User: This site mixes greasy side chains with polar and charged groups, so a binder must bury the former without stranding the latter away from water. The target is a YbjN domain-containing protein from the Terrabacteria group, possibly a single domain of it, and the binder is an 84-residue miniprotein.

Target: MCPISAPESKRLAIAEFITRANYGMMIGNFELDFSDGEIRYKTGIDVEGDKLTSALINHLVYANLTMMDEYLPGIRAVIENNVFPQDAIAQIEQ

Starting binder: MSDDSDLVVKRVEYYPEKADGERSYIFKITTNRSRIIVEIIFNINGSSPGSVTVSIINLPFGLSEEARQIILREILEKLAKLES

Backbone model:
Amino acid sequence: MCPISAPESKRLAIAEFITRANYGMMIGNFELDFSDGEIRYKTGIDVEGDKLTSALINHLVYANLTMMDEYLPGIRAVIENNVFPQDAIAQIEQ
Amino acid sequence: MSDDSDLVVKRVEYYPEKADGERSYIFKITTNRSRIIVEIIFNINGSSPGSVTVSIINLPFGLSEEARQIILREILEKLAKLES
Repeated sequence: MCPISAPESKRLAIAEFITRANYGMMIGNFELDFSDGEIRYKTGIDVEGDKLTSALINHLVYANLTMMDEYLPGIRAVIENNVFPQDAIAQIEQ
Repeated sequence: MSDDSDLVVKRVEYYPEKADGERSYIFKITTNRSRIIVEIIFNINGSSPGSVTVSIINLPFGLSEEARQIILREILEKLAKLES
């Protein structure tokens, strides 16, 4: 198993990074598990008895693939290259 | 990352799991560079889904749009079969 995870020393920096990234997102958000450093991107929808269509599933999965891929370089910069979260976000969101 | 066009999907495997009140599917997508894990959870209320959550746990670098569409198509096709 090779999930992205933040070492303990980087969890607060990653928390700042994902908080900055999540602000303004229309669909989904990044999550950080502080107990083990796992980072994931989650999308979801509550249909409440309405029909769950393939178009809805398509959008949820596509957003997941796109957002995780777009922000992963910033996550790695914070963890692996000691880049400050503000700078990593600026590199991604220019 | 400049080599995004080199990422090729080789195999898509899926593992249905059931628990009380939910059905989940773990998709393991093997590429020429890495393995992607996508978890899709349906929270069931009676006979219909109440909500659905998608989580991506391991994503390769530089996923091209073509690769994204291949992955998406494979997932949707497998889900249509399993949920039909």

Model: All structures and binding effects here come from computation, not measurement. Each variant is compared with the parent, the best design so far. The starting binder has no reliably predicted binding mode.

User: How do R68K and S84Q alter the interaction with the target?

Model: The predicted interaction is enhanced, and this variant becomes the parent. A defined complex appears, with binder Lys68 against the target's Tyr62 and Leu65, while Gln84 makes no lasting contact. That suggests lysine matters more, but neither replacement is tested alone.

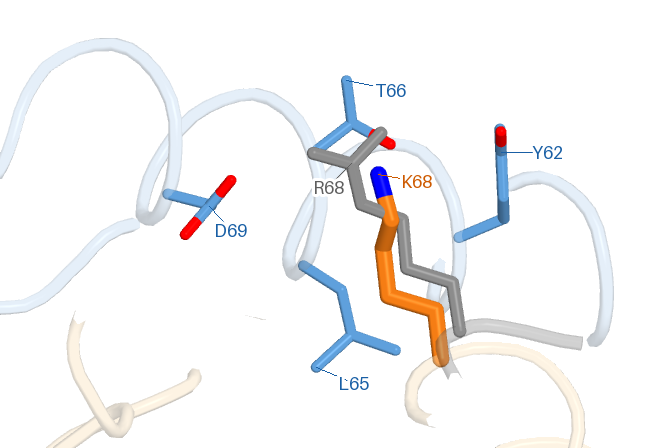
R68K near target Tyr62 and Leu65, with the old side chain gray, the new one orange and target residues blue. Only one of the repeated predictions is pictured each time, with dashes for its possible hydrogen bonds; some don't hold up in repeat predictions, and the text doesn't count them.

User: Do R33E, P49A, L63F and L72M hurt or help predicted binding?

Model: They hurt in the prediction, so the parent stays. The variant has no dependable pose. In the parent, binder Leu63 rests on target Leu65, and binder Leu72 on target Asn58, Val61 and Tyr62. Disturbing these leucines could be responsible, though the other replacements may contribute.

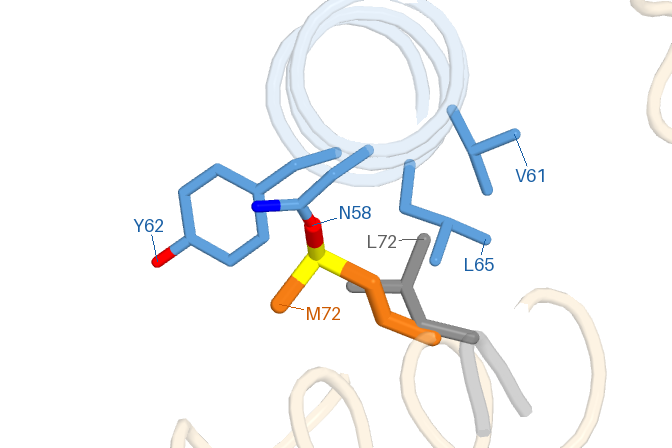
L72M with target Asn58, Val61, Tyr62 and Leu65.

User: Is the variant with I40F, T53K and F61Y better, worse or the same?

Model: About the same, as modelled, and it is not kept. Binder residue 53 shifts from target Lys42 to Asp46, and the ring at 61 moves from target Met1, Leu72 and Arg76 to Pro3 and Met68. Binder Phe40 finds no steady partner. Contacts are mostly traded.

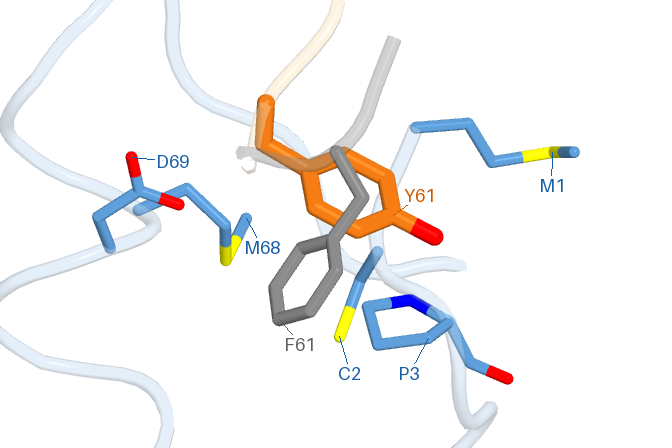
F61Y near target Pro3 and Met68, with the old binder laid onto the new pose.

User: Are I40F, N45H, G50I and L59H expected to increase affinity?

Model: No, little change is expected, and the parent stands. Binder Phe40 now reaches target Ile57 and Val61, and binder His59 hydrogen-bonds to the backbone of target Leu65. However, binder position 50 loses its backbone bond to target Val47, so gains and losses may cancel.

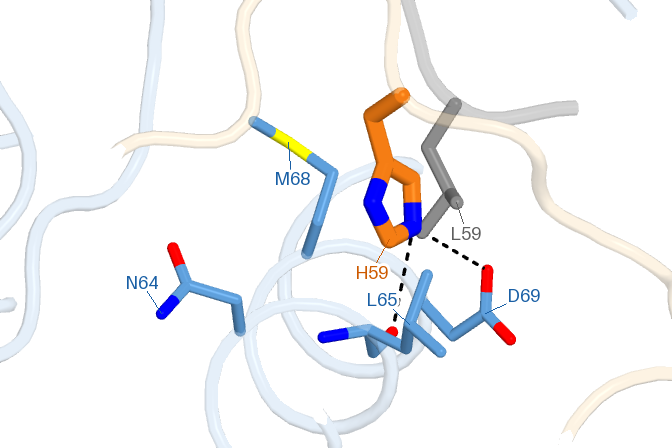
L59H with target Leu65, Met68 and Asp69.

User: Is F42L predicted to bind more tightly, and so worth synthesizing?

Model: Probably not; predicted binding looks unchanged, so Phe42 stays. Its ring lies against target Leu52 and Ile57, whereas the smaller leucine only grazes Leu52. That extra packing seems dispensable in this parent.

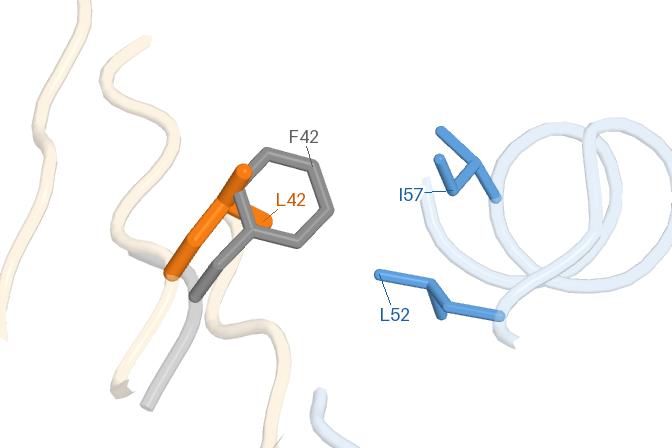
F42L with target Leu52 and Ile57.

User: Does I56T push predicted affinity up or down?

Model: Up, by prediction, making this the parent. Both residues pair their backbone with target Tyr41. Isoleucine leans on target Asn64 and Leu65, while threonine gives up Leu65 and hydrogen-bonds to Asn64. Threonine keeps the branched shape that suits a strand, and its hydroxyl probably suits the neighboring amide better.

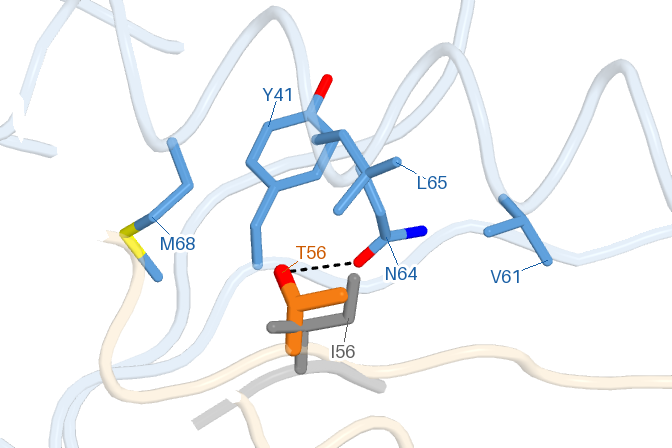
I56T with target Tyr41, Asn64 and Leu65.

User: What does S55V do to the interaction?

Model: It leaves the modelled interaction about the same and is dropped. Valine packs against target Arg40 and Lys42, which serine only brushes, but the salt bridge from binder Glu39 to Arg40 disappears, perhaps offsetting the gain.

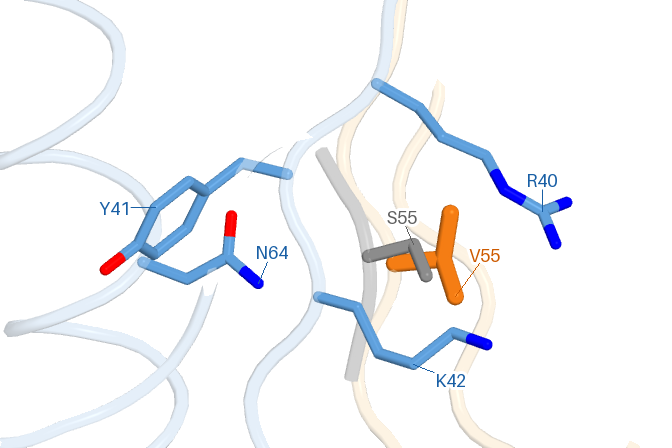
S55V with target Arg40 and Lys42.

User: Do F42I, V54Y, T56F and F61W help or hurt?

Model: They hurt predicted binding badly, and the parent remains. No reliable complex forms. Binder Val54 and Thr56 normally pair with target Thr43 and Tyr41, and both sit against target Asn64. Aromatic rings may not fit between this strand and helix, although the blame cannot be assigned.

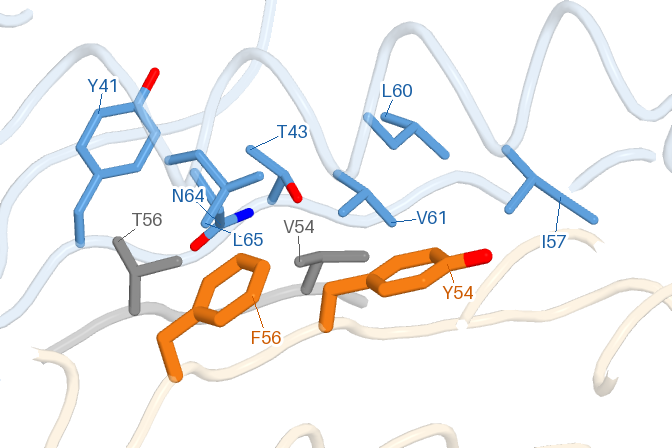
V54Y and T56F with target Tyr41, Thr43, Leu60, Val61 and Asn64.

User: How does the variant with V54E and K68R compare with the parent?

Model: It is predicted to be far worse and is discarded. No trustworthy pose remains. Glutamate would put a charge where binder Val54 meets the target's greasy Leu60 and Val61. Position 68 also reverts to the arginine of the starting binder, so either replacement could be responsible.

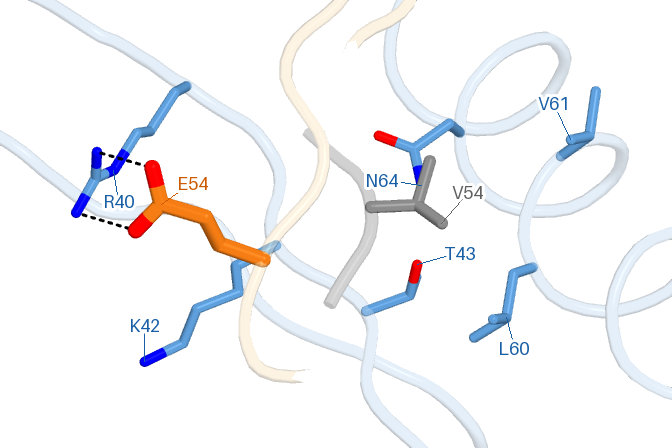
V54E with target Thr43, Leu60, Val61 and Asn64.

User: Are P49V and G50K expected to raise affinity?

Model: Yes, an increase is expected, and both carry forward. Where proline only skims target Val47, binder Val49 packs against it and Leu52. Binder Lys50 keeps the backbone bond to Val47 and adds one to target Glu48. Proline and glycine are poor strand formers, so replacing them plausibly extends the pairing.

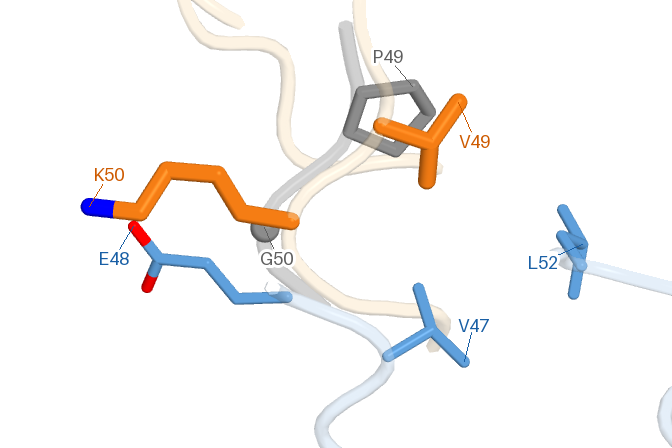
P49V and G50K with target Val47, Glu48 and Leu52.

User: Would K50V, S55G and K68P be worth making, judging by predicted affinity?

Model: No, predicted binding is far worse, so the parent holds. Binder Val50 preserves the backbone bonds, Gly55 remains a marginal contact, and Pro68 still touches target Tyr62 and Leu65. But binder Glu65 loses its hydrogen bond and packing with Tyr62, possibly because proline distorts the binder's helix.

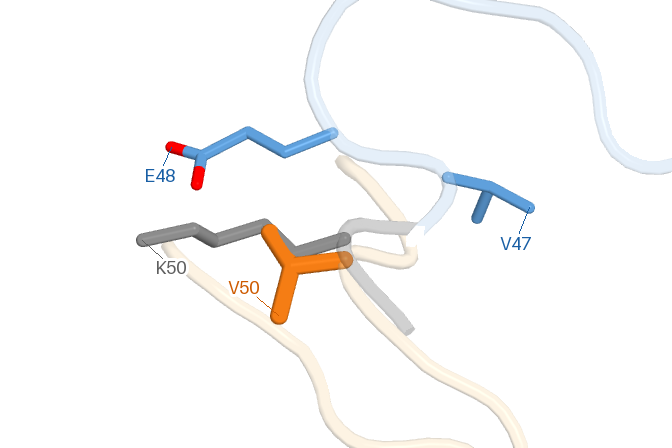
K50V with target Val47 and Glu48.

User: Which way do R35N, S51T and I57P move the computed affinity?

Model: Up, in the model, giving a new parent. Binder Thr51 settles on target Asp46, which serine hardly reaches, and binder Ser55 gains contact with target Lys42. Yet Pro57 loosens isoleucine's contact with target Glu38 and Arg40, and Asn35 has no steady partner. The contacts explain this only partly.

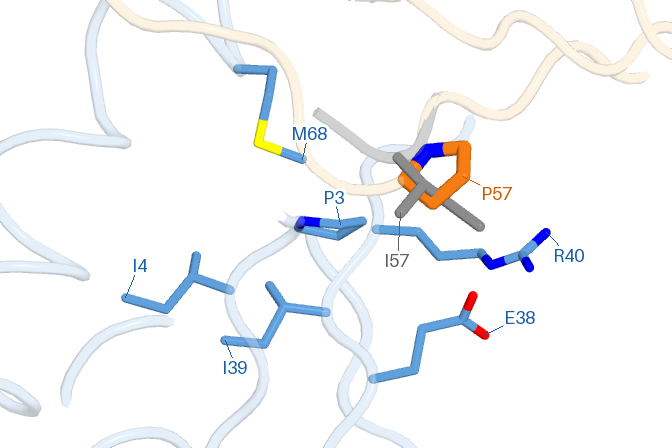
I57P with target Glu38, Ile39 and Arg40.

User: How do S48E, S55A, N58A and L59Q change the interaction?

Model: The computed interaction is enhanced, and this becomes the parent. Binder Asn58 contacts target Pro3 and Ile4; alanine instead pairs its backbone with Ile4 and Ile39 and nestles against Ile39 and Met68. Binder Ala55 and Gln59 make weaker contacts than their predecessors, and Glu48 makes no steady one. Binder Pro60 gains target Leu72, and binder Phe61 gains target Leu65 and Met68. The loop seems to seat better, though no replacement earns sole credit.

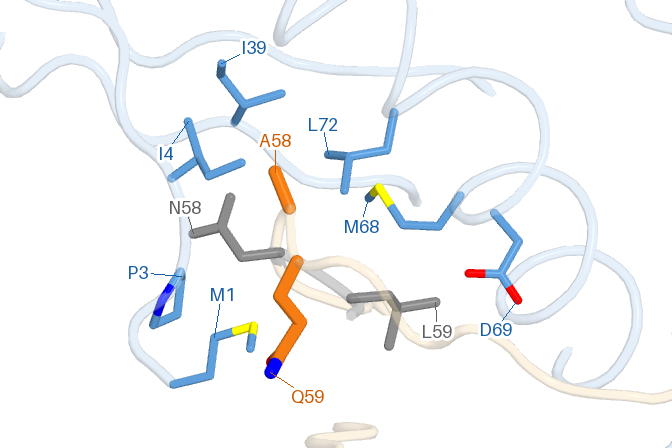
N58A and L59Q with target Ile4, Ile39, Met68 and Leu72.

User: Do F42Q, K68Q, Q69S and L76F hurt or help?

Model: They hurt greatly, by prediction, and none is kept. Binder Gln42 loses target Ile57, Gln68 loses target Leu65 and the hydrogen bond to Thr66, and Phe76 loses target Asn58. Binder Glu65 also leaves target Tyr62. Together, these suggest a loosened grip on the target's helix.

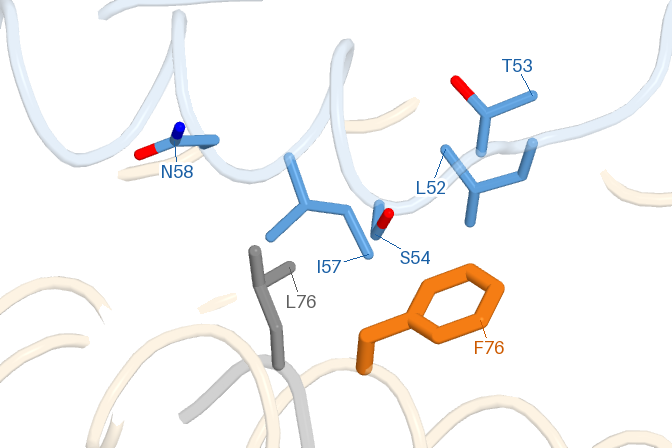
L76F with target Ser54, Ile57 and Asn58.

User: Is L63M better, worse or the same?

Model: Worse, according to the prediction, so Leu63 stays. Methionine keeps the packing on target Leu65 and the backbone hydrogen bond to Asp69. Elsewhere, binder Lys68 loses its bond to target Thr66, and binder Leu76 leaves target Ser54. Branched leucine may position the adjoining helix better than flexible methionine.

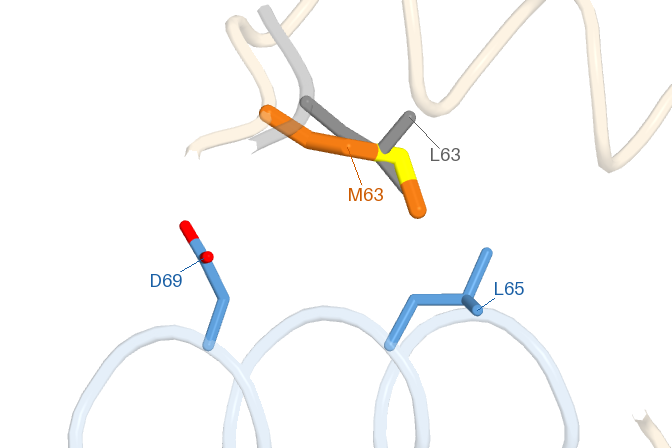
L63M with target Leu65 and Asp69.

User: Is higher affinity expected from T56D, L63F and L76I?

Model: No, a large decrease is expected, and the parent stays. Binder Asp56 loses threonine's bonds to target Tyr41 and Asn64, Phe63 only grazes target Leu65 and Asp69, and Ile76 misses target Ile57. Aspartate is costly to bury and poor in strands, making it a plausible but unproven cause.

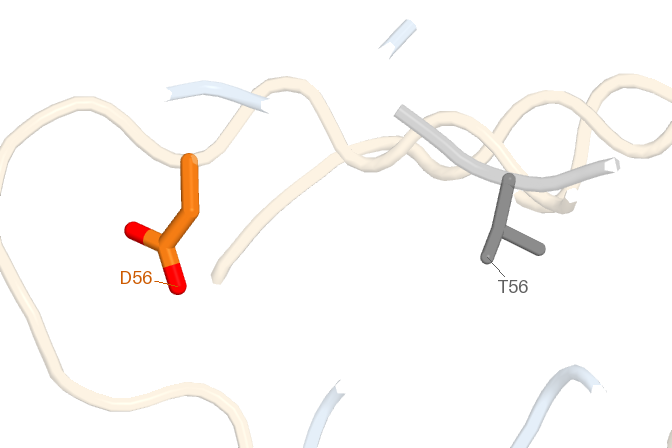
T56D, with the old binder laid onto the new pose and no target residue close enough to draw.

User: Going by predicted binding strength, do V52F, A55M and I75E merit synthesis?

Model: No, the variant is predicted to bind far worse and is set aside. Binder Phe52 adds packing on target Ile45 and Ile57, and Met55 on target Arg40 and Lys42, while Glu75 loses a faint touch on target Val61. But binder Val49, Val54 and Thr56 lose packing on target Leu52, Leu60 and Asn64, respectively. Added bulk may lever the strand out of place.

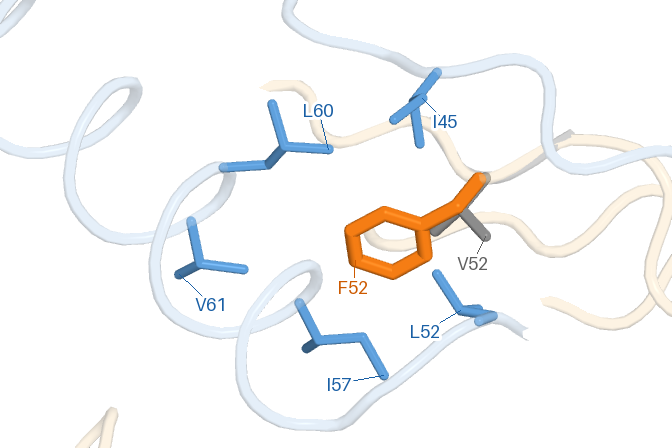
V52F with target Ile45, Leu52, Ile57 and Leu60.

User: Do F42M, P57K and L72W push the modelled affinity up or down?

Model: Sharply down, in the prediction, so the parent remains. Binder Lys57 gains a salt bridge to target Glu38, but Met42 loses target Ile57, and Trp72 loses leucine's contacts with target Val61 and Tyr62. Tryptophan may be too large to lie along that helix.

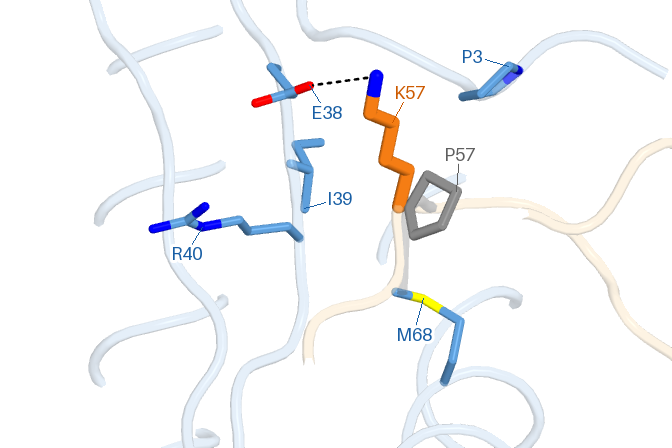
P57K with target Pro3, Glu38 and Arg40.

User: Which design is best overall, and what does this target want?

Model: The parent established by S48E, S55A, N58A and L59Q is best, with a confidently modelled interface and far better predicted binding than the start.

Final binder: MSDDSDLVVKRVEYYPEKADGERSYIFKITTNRSNIIVEIIFNINGSEVKTVTVATPAQPFGLSEEAKQIILREILEKLAKLEQ

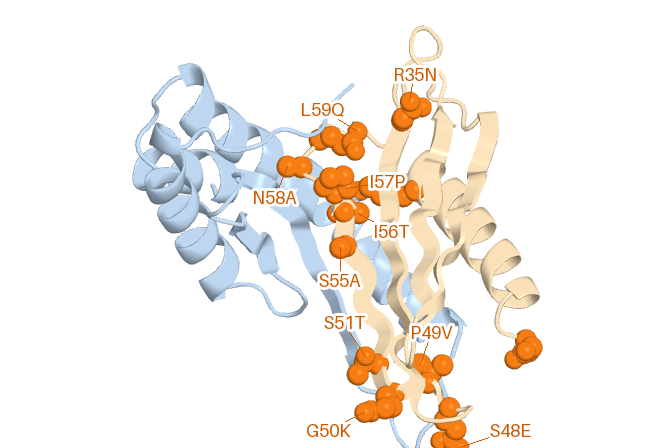
The final complex, with the target pale blue, the binder pale orange and side chains that differ from the start as orange spheres.

The predictions favor a binder strand whose positions 50, 52, 54, 56 and 58 pair with the target's backbone from Glu48 back to Ile39. They favor compact side chains along it: valines at 49, 52 and 54 for target Leu52, Leu60 and Val61, threonine at 56 for target Asn64, and alanine at 58 for target Ile39 and Met68.

Beyond the strand, they favor binder Phe61 and Leu63 covering target Leu65 while the loop's backbone bonds to target Asp69. Binder Glu65 and Lys68 meet target Tyr62, and binder Leu72, Leu76 and Leu79 line the target helix around Ile57, Asn58 and Val61.

They disfavor methionine at binder position 63. Less certainly, since these come only in combinations, they argue against aromatic rings at 52, 54, 56, 63, 72 or 76, acids at 54 or 56, and replacing Lys68.